The target was a NIPSNAP domain-containing protein from Paraglaciecola. Its binding site spanned helices, strands and a loop, mixing hydrophobic side chains with positively charged ones, and the binder was a nanobody of 116 residues.

Target sequence: MRQLIKTSLLCLSLTLLSNVQADEIKNKVYELRTYHTNEGKLPALQTRFREHTHAIFTRLGMKVIAYWTPTQEPNASNTLIYIIEHDSEEDAKQKWQTFIKDPQWVEAYQASIKDGKLVKSIDVVFMQATDYSPPL

Starting nanobody: QLQLVESGGGLVQAGGSMRLSCAASGSISIYEMGWHRQAPGKQRELVAAITDGGTDYDDSVKGRFTISRDNTKNTVYLQMNSLKVEDTAVYYCARRPQYSDIWDYWGQGTQVTVSS

Folding the sequences together gives this model.
């Protein structure tokens, strides 16, 4: 009797934690951002991300999955790719609005463009996980 | 939701002039506003931009095009003089928040055709 009650409570707790974790993953939205730089500006863009942008993302709760560059030309020398995990598209919108007003970002951005803008264009795709995707 | 609506495009002879307007449904005063163009088969390119701190122009239009704005009317203008056949494109108005690399609102575009 006492051992069955303890086993029941433990199974209920594990089930609740598993369900919350699965729902959280299922409801997440992913933002794919592809930066196309002006000629010769990829190293400066990477420096801005390495020294400033990533830390600011982290502080503001913008979780980056990873950063990539293509391996083949013509895009290897001018392209930076990353994915951000968001709770929703509305969460993404609000966090981006906060990001562009952040004083540390404003300072980093201004410093990075004193010799001209780094980024020519950005492609953005919002995505959701498929049911066959491994956990991220 | 901000809306941007371009007007003033059409057909013009080379050497002629044309004025584009972009009416915004909300305030533009704290934003960068830009005119972009896309010729057939080419990528969209920034032509002119305006902030409270000044204006900037692509080299191909400098001295011929003038961007201006009226913040009380939430309207941006592009005066295009000495038009060339190469200026033929769809012209788009766009907005960019200060300190952002991305244009977050775009108009639907207005066609400008320069005939020889």
């Amino acid at each position: 009797m006492r051992q069955l009650i303890k086993t029941s409570l433990l199974c209920l707790s594990l089930t609740l934690l598993s369900n919350v974790q699965a729902d959280e993953i299922k409801n997440k939205v992913y933002e794919l951002r592809t930066y196309h730089t002006n000629e010769g500006k990829l190293p400066a863009l990477q420096t801005r991300f390495r020294e400033h942008t990533h830390a600011i993302f982290t502080r503001l709760g913008m979780k980056v999955i990873a950063y990539w560059t293509p391996t083949q030309e013509p895009n290897a020398s001018n392209t930076l790719i990353y994915i951000i995990e968001h709770d929703s598209e509305e969460d993404a919108k609000q966090k981006w609005q906060t990001f562009i007003k952040d004083p540390q970002w404003v300072e980093a951005y201004q410093a990075s463009i004193k010799d001209g803008k780094l980024v020519k264009s950005i492609d953005v795709v919002f995505m959701q996980a498929t049911d066959y995707s491994p956990p991220l | 939701q901000l809306q941007l609506v371009e007007s003033g495009g059409g057909l013009v002879q080379a050497g002629g002039s044309m004025r584009l307007s972009c009416a915004a449904s909300g305030s533009i005063s704290i934003y960068e506003m830009g005119w972009h163009r896309q010729a057939p088969g080419k990528q969209r390119e920034l032509v002119a931009a305006i902030t409270d701190g000044g204006t900037d122009y692509d080299d191909s239009v400098k001295g011929r095009f003038t961007i201006s704005r009226d913040n009380t009317k939430n309207t941006v203008y592009l005066q295009m003089n000495s038009l060339k056949v190469e200026d033929t494109a769809v012209y788009y108005c766009a907005r960019r928040p200060q300190y952002s690399d991305i244009w977050d609102y775009w108009g639907q575009g207005t066609q400008v055709t320069v005939s020889s």

Numbering runs sequentially along each chain, with no antibody scheme. The target's helices supplied R48, I100, W105, V106, Y109, Q110 and I113 to the site, its strands R33, Y35, K120, I122 and V124, and the loop K117 and V119. The starting nanobody engaged it mainly through CDR3, the third binding loop, plus a salt bridge from E32 in CDR1 to target K117.

All structures and binding outcomes here came from computer prediction, and none was measured. Each trial edited the best design so far, called the parent, and was compared with it.

Trial 1 made R96G and I102N in CDR3, and the pair ranked better. Binder R96 had pressed against target K117, putting like charges together, whereas glycine made no lasting contact. N102 only grazed target R33 and I122, giving up isoleucine's packing on the latter. In the binder's framework, Q43 gained a hydrogen bond to target K120 and L46 settled against target K117. Relief of charge repulsion plausibly outweighed the lost packing, and both edits were carried forward.

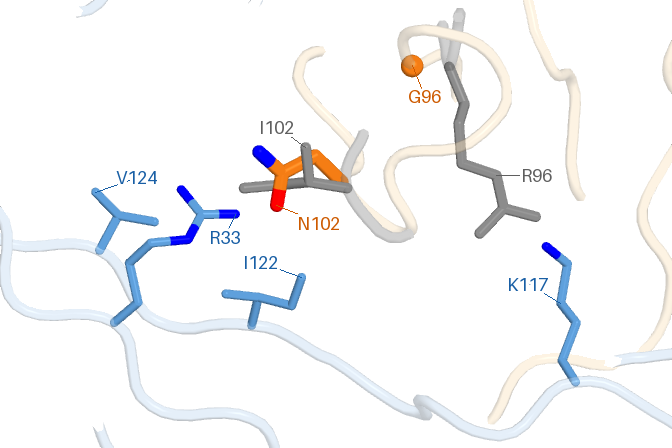
R96G and I102N near target R33, K117 and I122, with old side chains in gray, new ones in orange and target residues in blue. Dashes in these pictures mark polar contacts in a single prediction; the text follows the consensus of the predictions, so the two can differ.

Trial 2, the reversal N102I, was predicted to bind more tightly. Isoleucine again rested on target I122, a natural partner for a hydrophobic side chain. This new parent differed from the start only by R96G, showing that the glycine edit was favorable on its own.

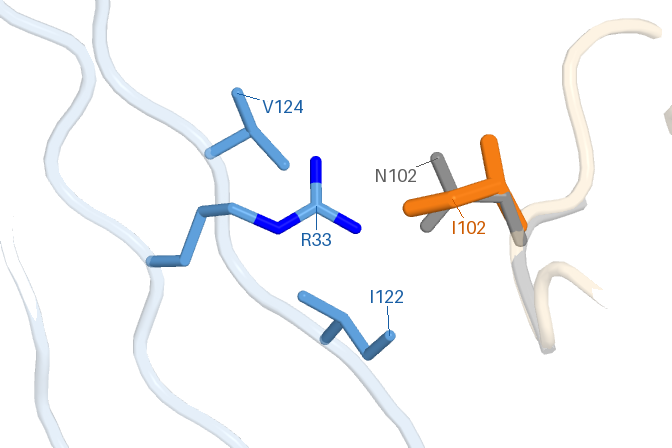
N102I beside target R33, I122 and V124.

In trial 3, D56S in CDR2 left the ranking about level. Aspartate had lain against target K117, which the shorter serine only brushed, so that contact seemed dispensable. The parent stayed.

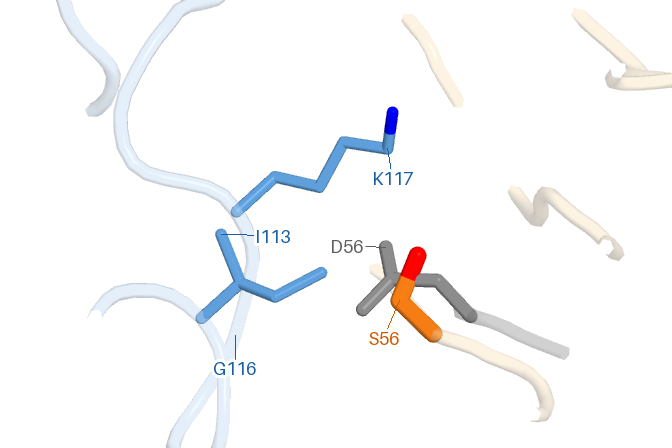
D56S with target I113, G116 and K117.

Trial 4 combined D56S with S100D in CDR3 and ranked far worse. S56 again loosened the contact with target K117. Binder S100 had skimmed target I100 and I122; aspartate also brushed target R33, Y35 and Y109, and the nanobody shifted position. Since D56S alone was neutral, S100D was the likely cause, perhaps because a larger, charged group fitted poorly among mostly hydrophobic neighbors.

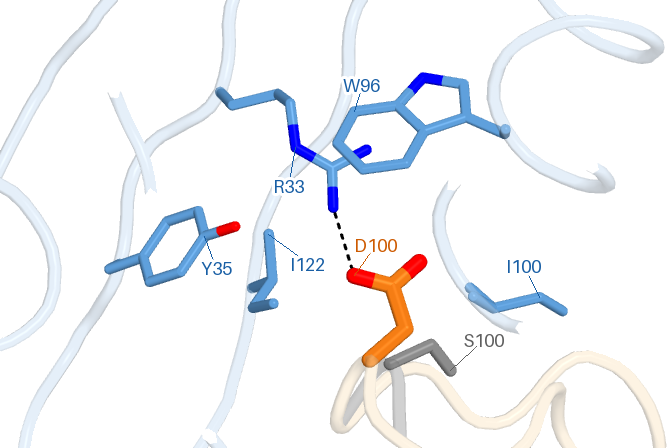
S100D among target R33, Y35, I100 and I122.

Trial 5, D56E with Q98I in CDR3, was inferior by the score. Glutamate traded packing on target K117 for glancing contact with target I113 and G116, while binder residue 98 stayed at the fringe of target I100. Neither edit could be singled out.

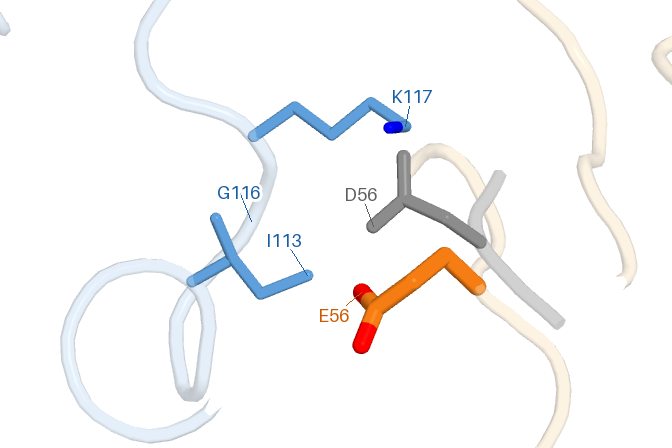
D56E near target I113, G116 and K117.

Trial 6 paired D56Y with Y99P in CDR3, a combination expected to hurt greatly. In the parent, Y99 made a backbone hydrogen bond to target W105 and nestled against target V106, Y109 and Q110. The variant could not be placed reliably, leaving its contacts unknown. Proline lacks both an aromatic ring and a backbone NH, a plausible explanation, although D56Y may have contributed.

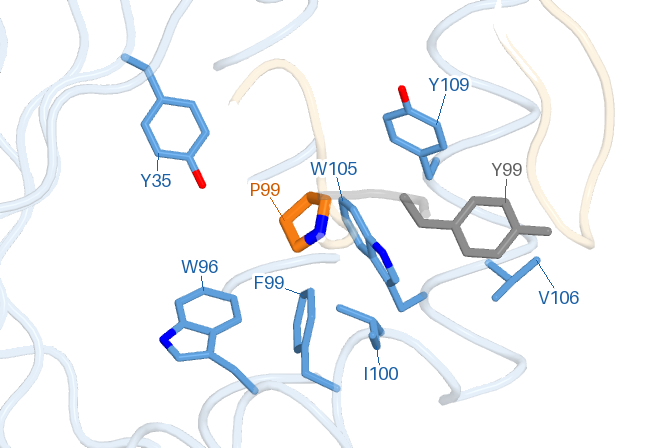
Y99P with target W105, V106 and Y109.

With D56Q and Y99L, trial 7 was predicted to bind much more weakly. Glutamine lay against target G116 and K117 and hydrogen-bonded to the latter's backbone. Leucine kept target Y109 and Q110 but lost V106 and the bond to W105. Binder I102 also left target I122, while binder E45 and P97 gained packing on target K120 and I100, respectively. The new contacts apparently could not replace those lost.

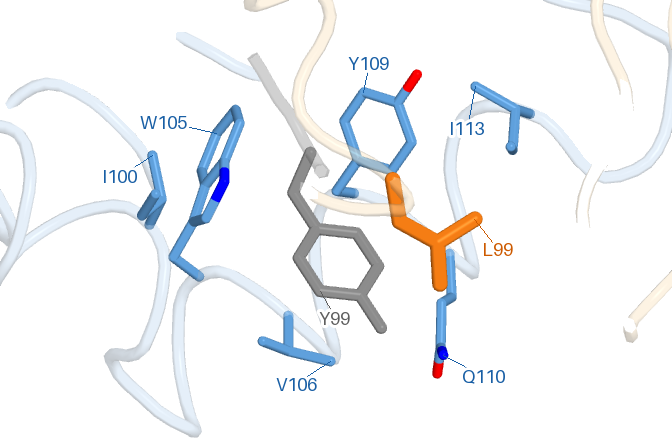
Y99L with target W105, V106, Y109 and Q110.

Trial 8 made only P97T, in CDR3, and ranked far worse. Threonine packed against target I100, which the parent's proline had hardly reached, so the contacts did not explain the drop. Proline's rigid ring may have held the loop in a useful shape.

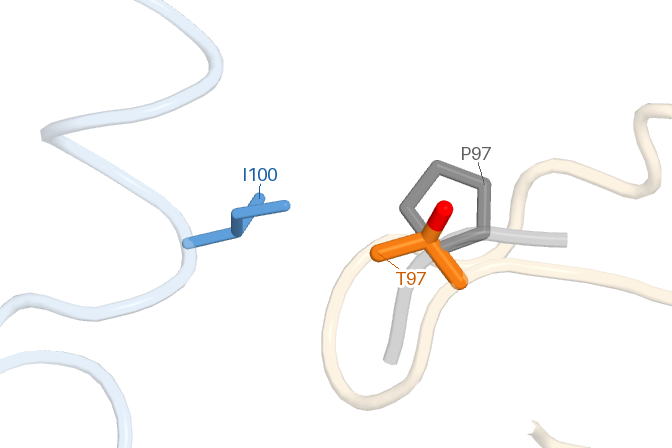
P97T beside target I100.

In trial 9, Y99F and I102G were together expected to hurt. Phenylalanine preserved tyrosine's packing and backbone hydrogen bond, and binder P97 moved against target I100, but glycine abandoned target I122. That loss was the likelier culprit, given trial 2, though a cost from removing tyrosine's hydroxyl could not be excluded.

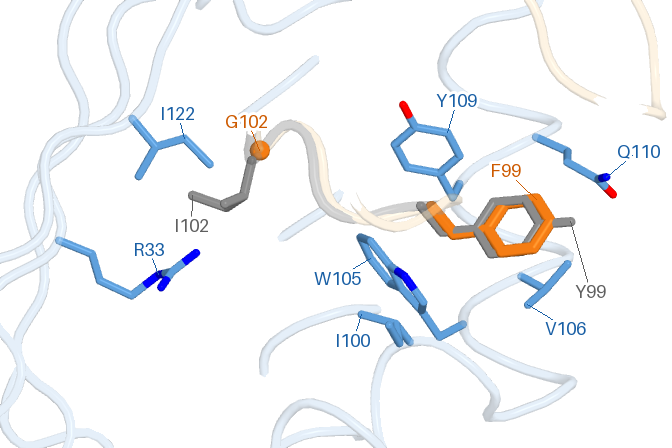
Y99F and I102G with target W105, V106, Y109, Q110 and I122.

Trial 10 introduced Q98I and Y99W and was far inferior by the score. Tryptophan retained tyrosine's contacts, while I98 lost glutamine's faint touch on target I100. Binder P97 gained packing there, but binder I102 came away from target I122. The bulkier ring, the branched neighbor or both may have distorted CDR3.

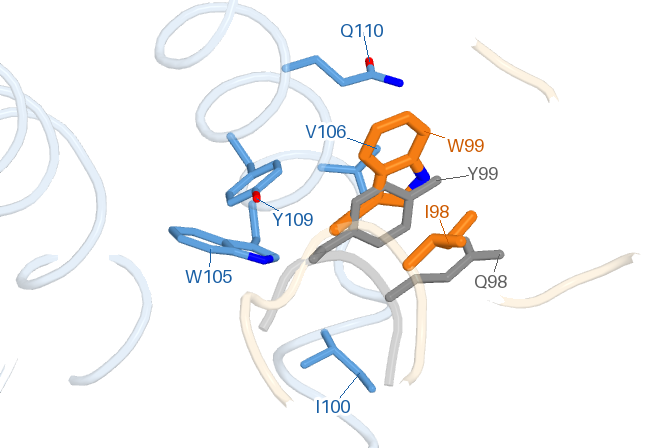
Y99W and Q98I near target I100, W105, V106 and Y109.

Trial 11, D56Y with G96A, ranked worse. Tyrosine leaned on target K117 as aspartate had, and alanine, like glycine, made no persistent contact. The contacts offered no clear reason, and the design from trial 2 remained the parent.

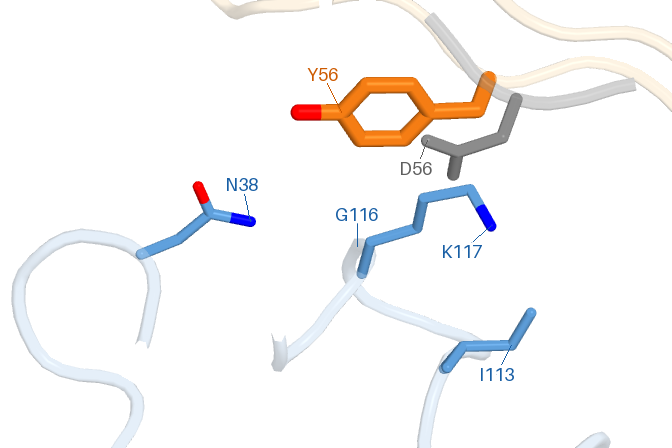
D56Y with target N38, I113, G116 and K117.

Trial 12 made G53R in CDR2 and D101E in CDR3, and the result was superior by the score. Arginine only grazed target V106 and Q110, where glycine had grazed Q110. Binder D101 had paired with target R48 in the starting design, but in the parent it formed a salt bridge with target K117, hydrogen-bonded to target Y109 and lay against target Y109, V119 and I122. Glutamate kept the packing on Y109 and V119 and bridged to R48 instead. Its extra reach may have suited that pairing, though the edits were not tested separately. Both were carried forward.

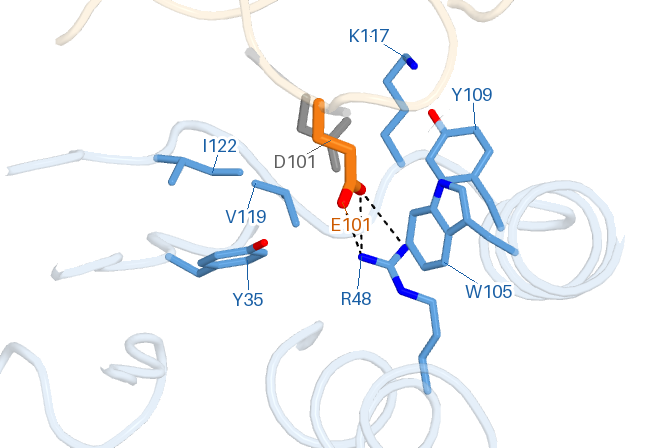
D101E among target R48, Y109, K117 and V119.

Trial 13 combined Q98L with the reversal E101D and was predicted to bind more weakly. Leucine, like glutamine, scarcely met target I100. Aspartate switched from target R48 back to K117 and regained its hydrogen bond to target Y109, while binder D56 added one to the backbone of target K117. This supported a preference for glutamate reaching R48, with Q98L as a possible contributor to the decline.

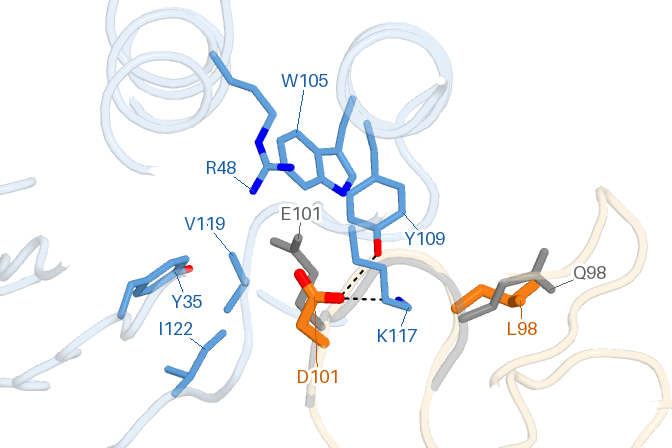
E101D and Q98L, shown with target R48, Y109, K117 and V119.

In trial 14, S100V alone ranked far worse. Serine had made light contact with target R33, I100 and I122, and the valine variant had no trustworthy placement. Since charged aspartate and hydrophobic valine both fared badly, limited room or loop geometry seemed a better explanation than charge alone.

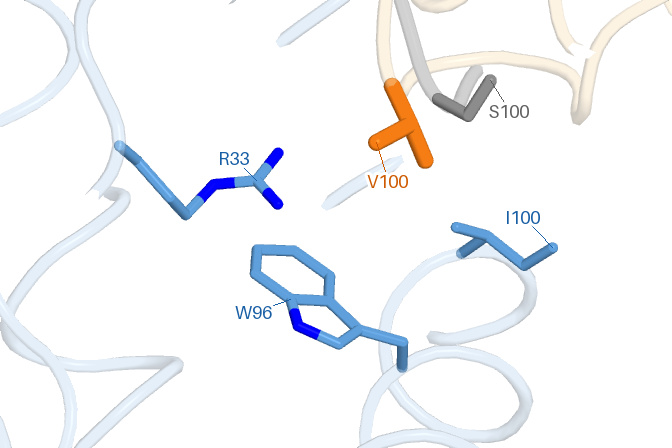
S100V near target R33, W96 and I100.

Trial 15, E101M, was expected to hurt severely. Glutamate had paired with target R48 while resting on target Y109 and V119; with methionine, the binding arrangement became uncertain. Methionine is also long and flexible but is uncharged, suggesting that this position needed its acidic tip.

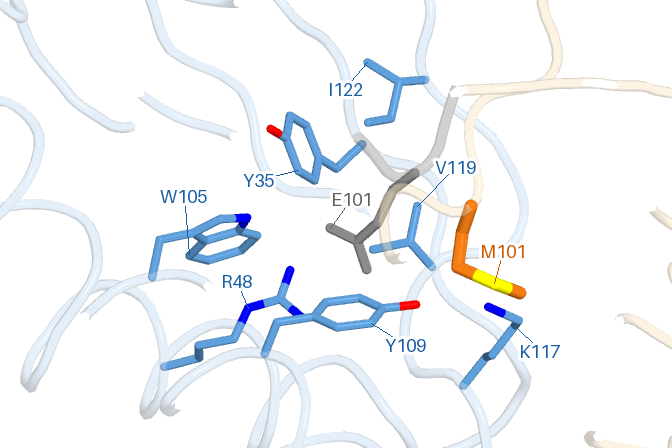
E101M laid onto the parent's pose, with target R48, Y109 and V119.

The best design overall came from trial 12. It carried G53R, R96G and D101E, ranked far better than the start and had a confidently predicted interface.

Final nanobody: QLQLVESGGGLVQAGGSMRLSCAASGSISIYEMGWHRQAPGKQRELVAAITDRGTDYDDSVKGRFTISRDNTKNTVYLQMNSLKVEDTAVYYCARGPQYSEIWDYWGQGTQVTVSS

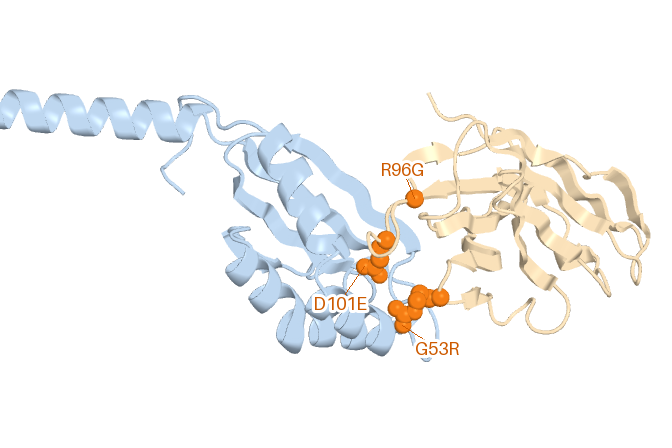
The final complex, with the target in pale blue, the binder in pale orange and side chains that differ from the start as orange spheres.

Against this target, the predictions favored an interface carried by CDR3. They preferred tyrosine at binder position 99, against target V106 and Y109 with a backbone bond to W105; an acid at 101, probably best as glutamate, reaching target R48; and hydrophobic isoleucine at 102 on target I122. Glycine at 96, proline at 97 and a small serine at 100 were favored despite little direct contact. Around that core, binder E32, L46 and D56 met target K117, and binder Q43 bonded to target K120, although position 56 also accepted serine.

The predictions argued against a positive charge at binder position 96 beside target K117, larger side chains at 100, removing the charge at 101, and edits that pulled binder I102 off target I122. Every replacement of binder Y99 also ranked lower, though each came with another edit.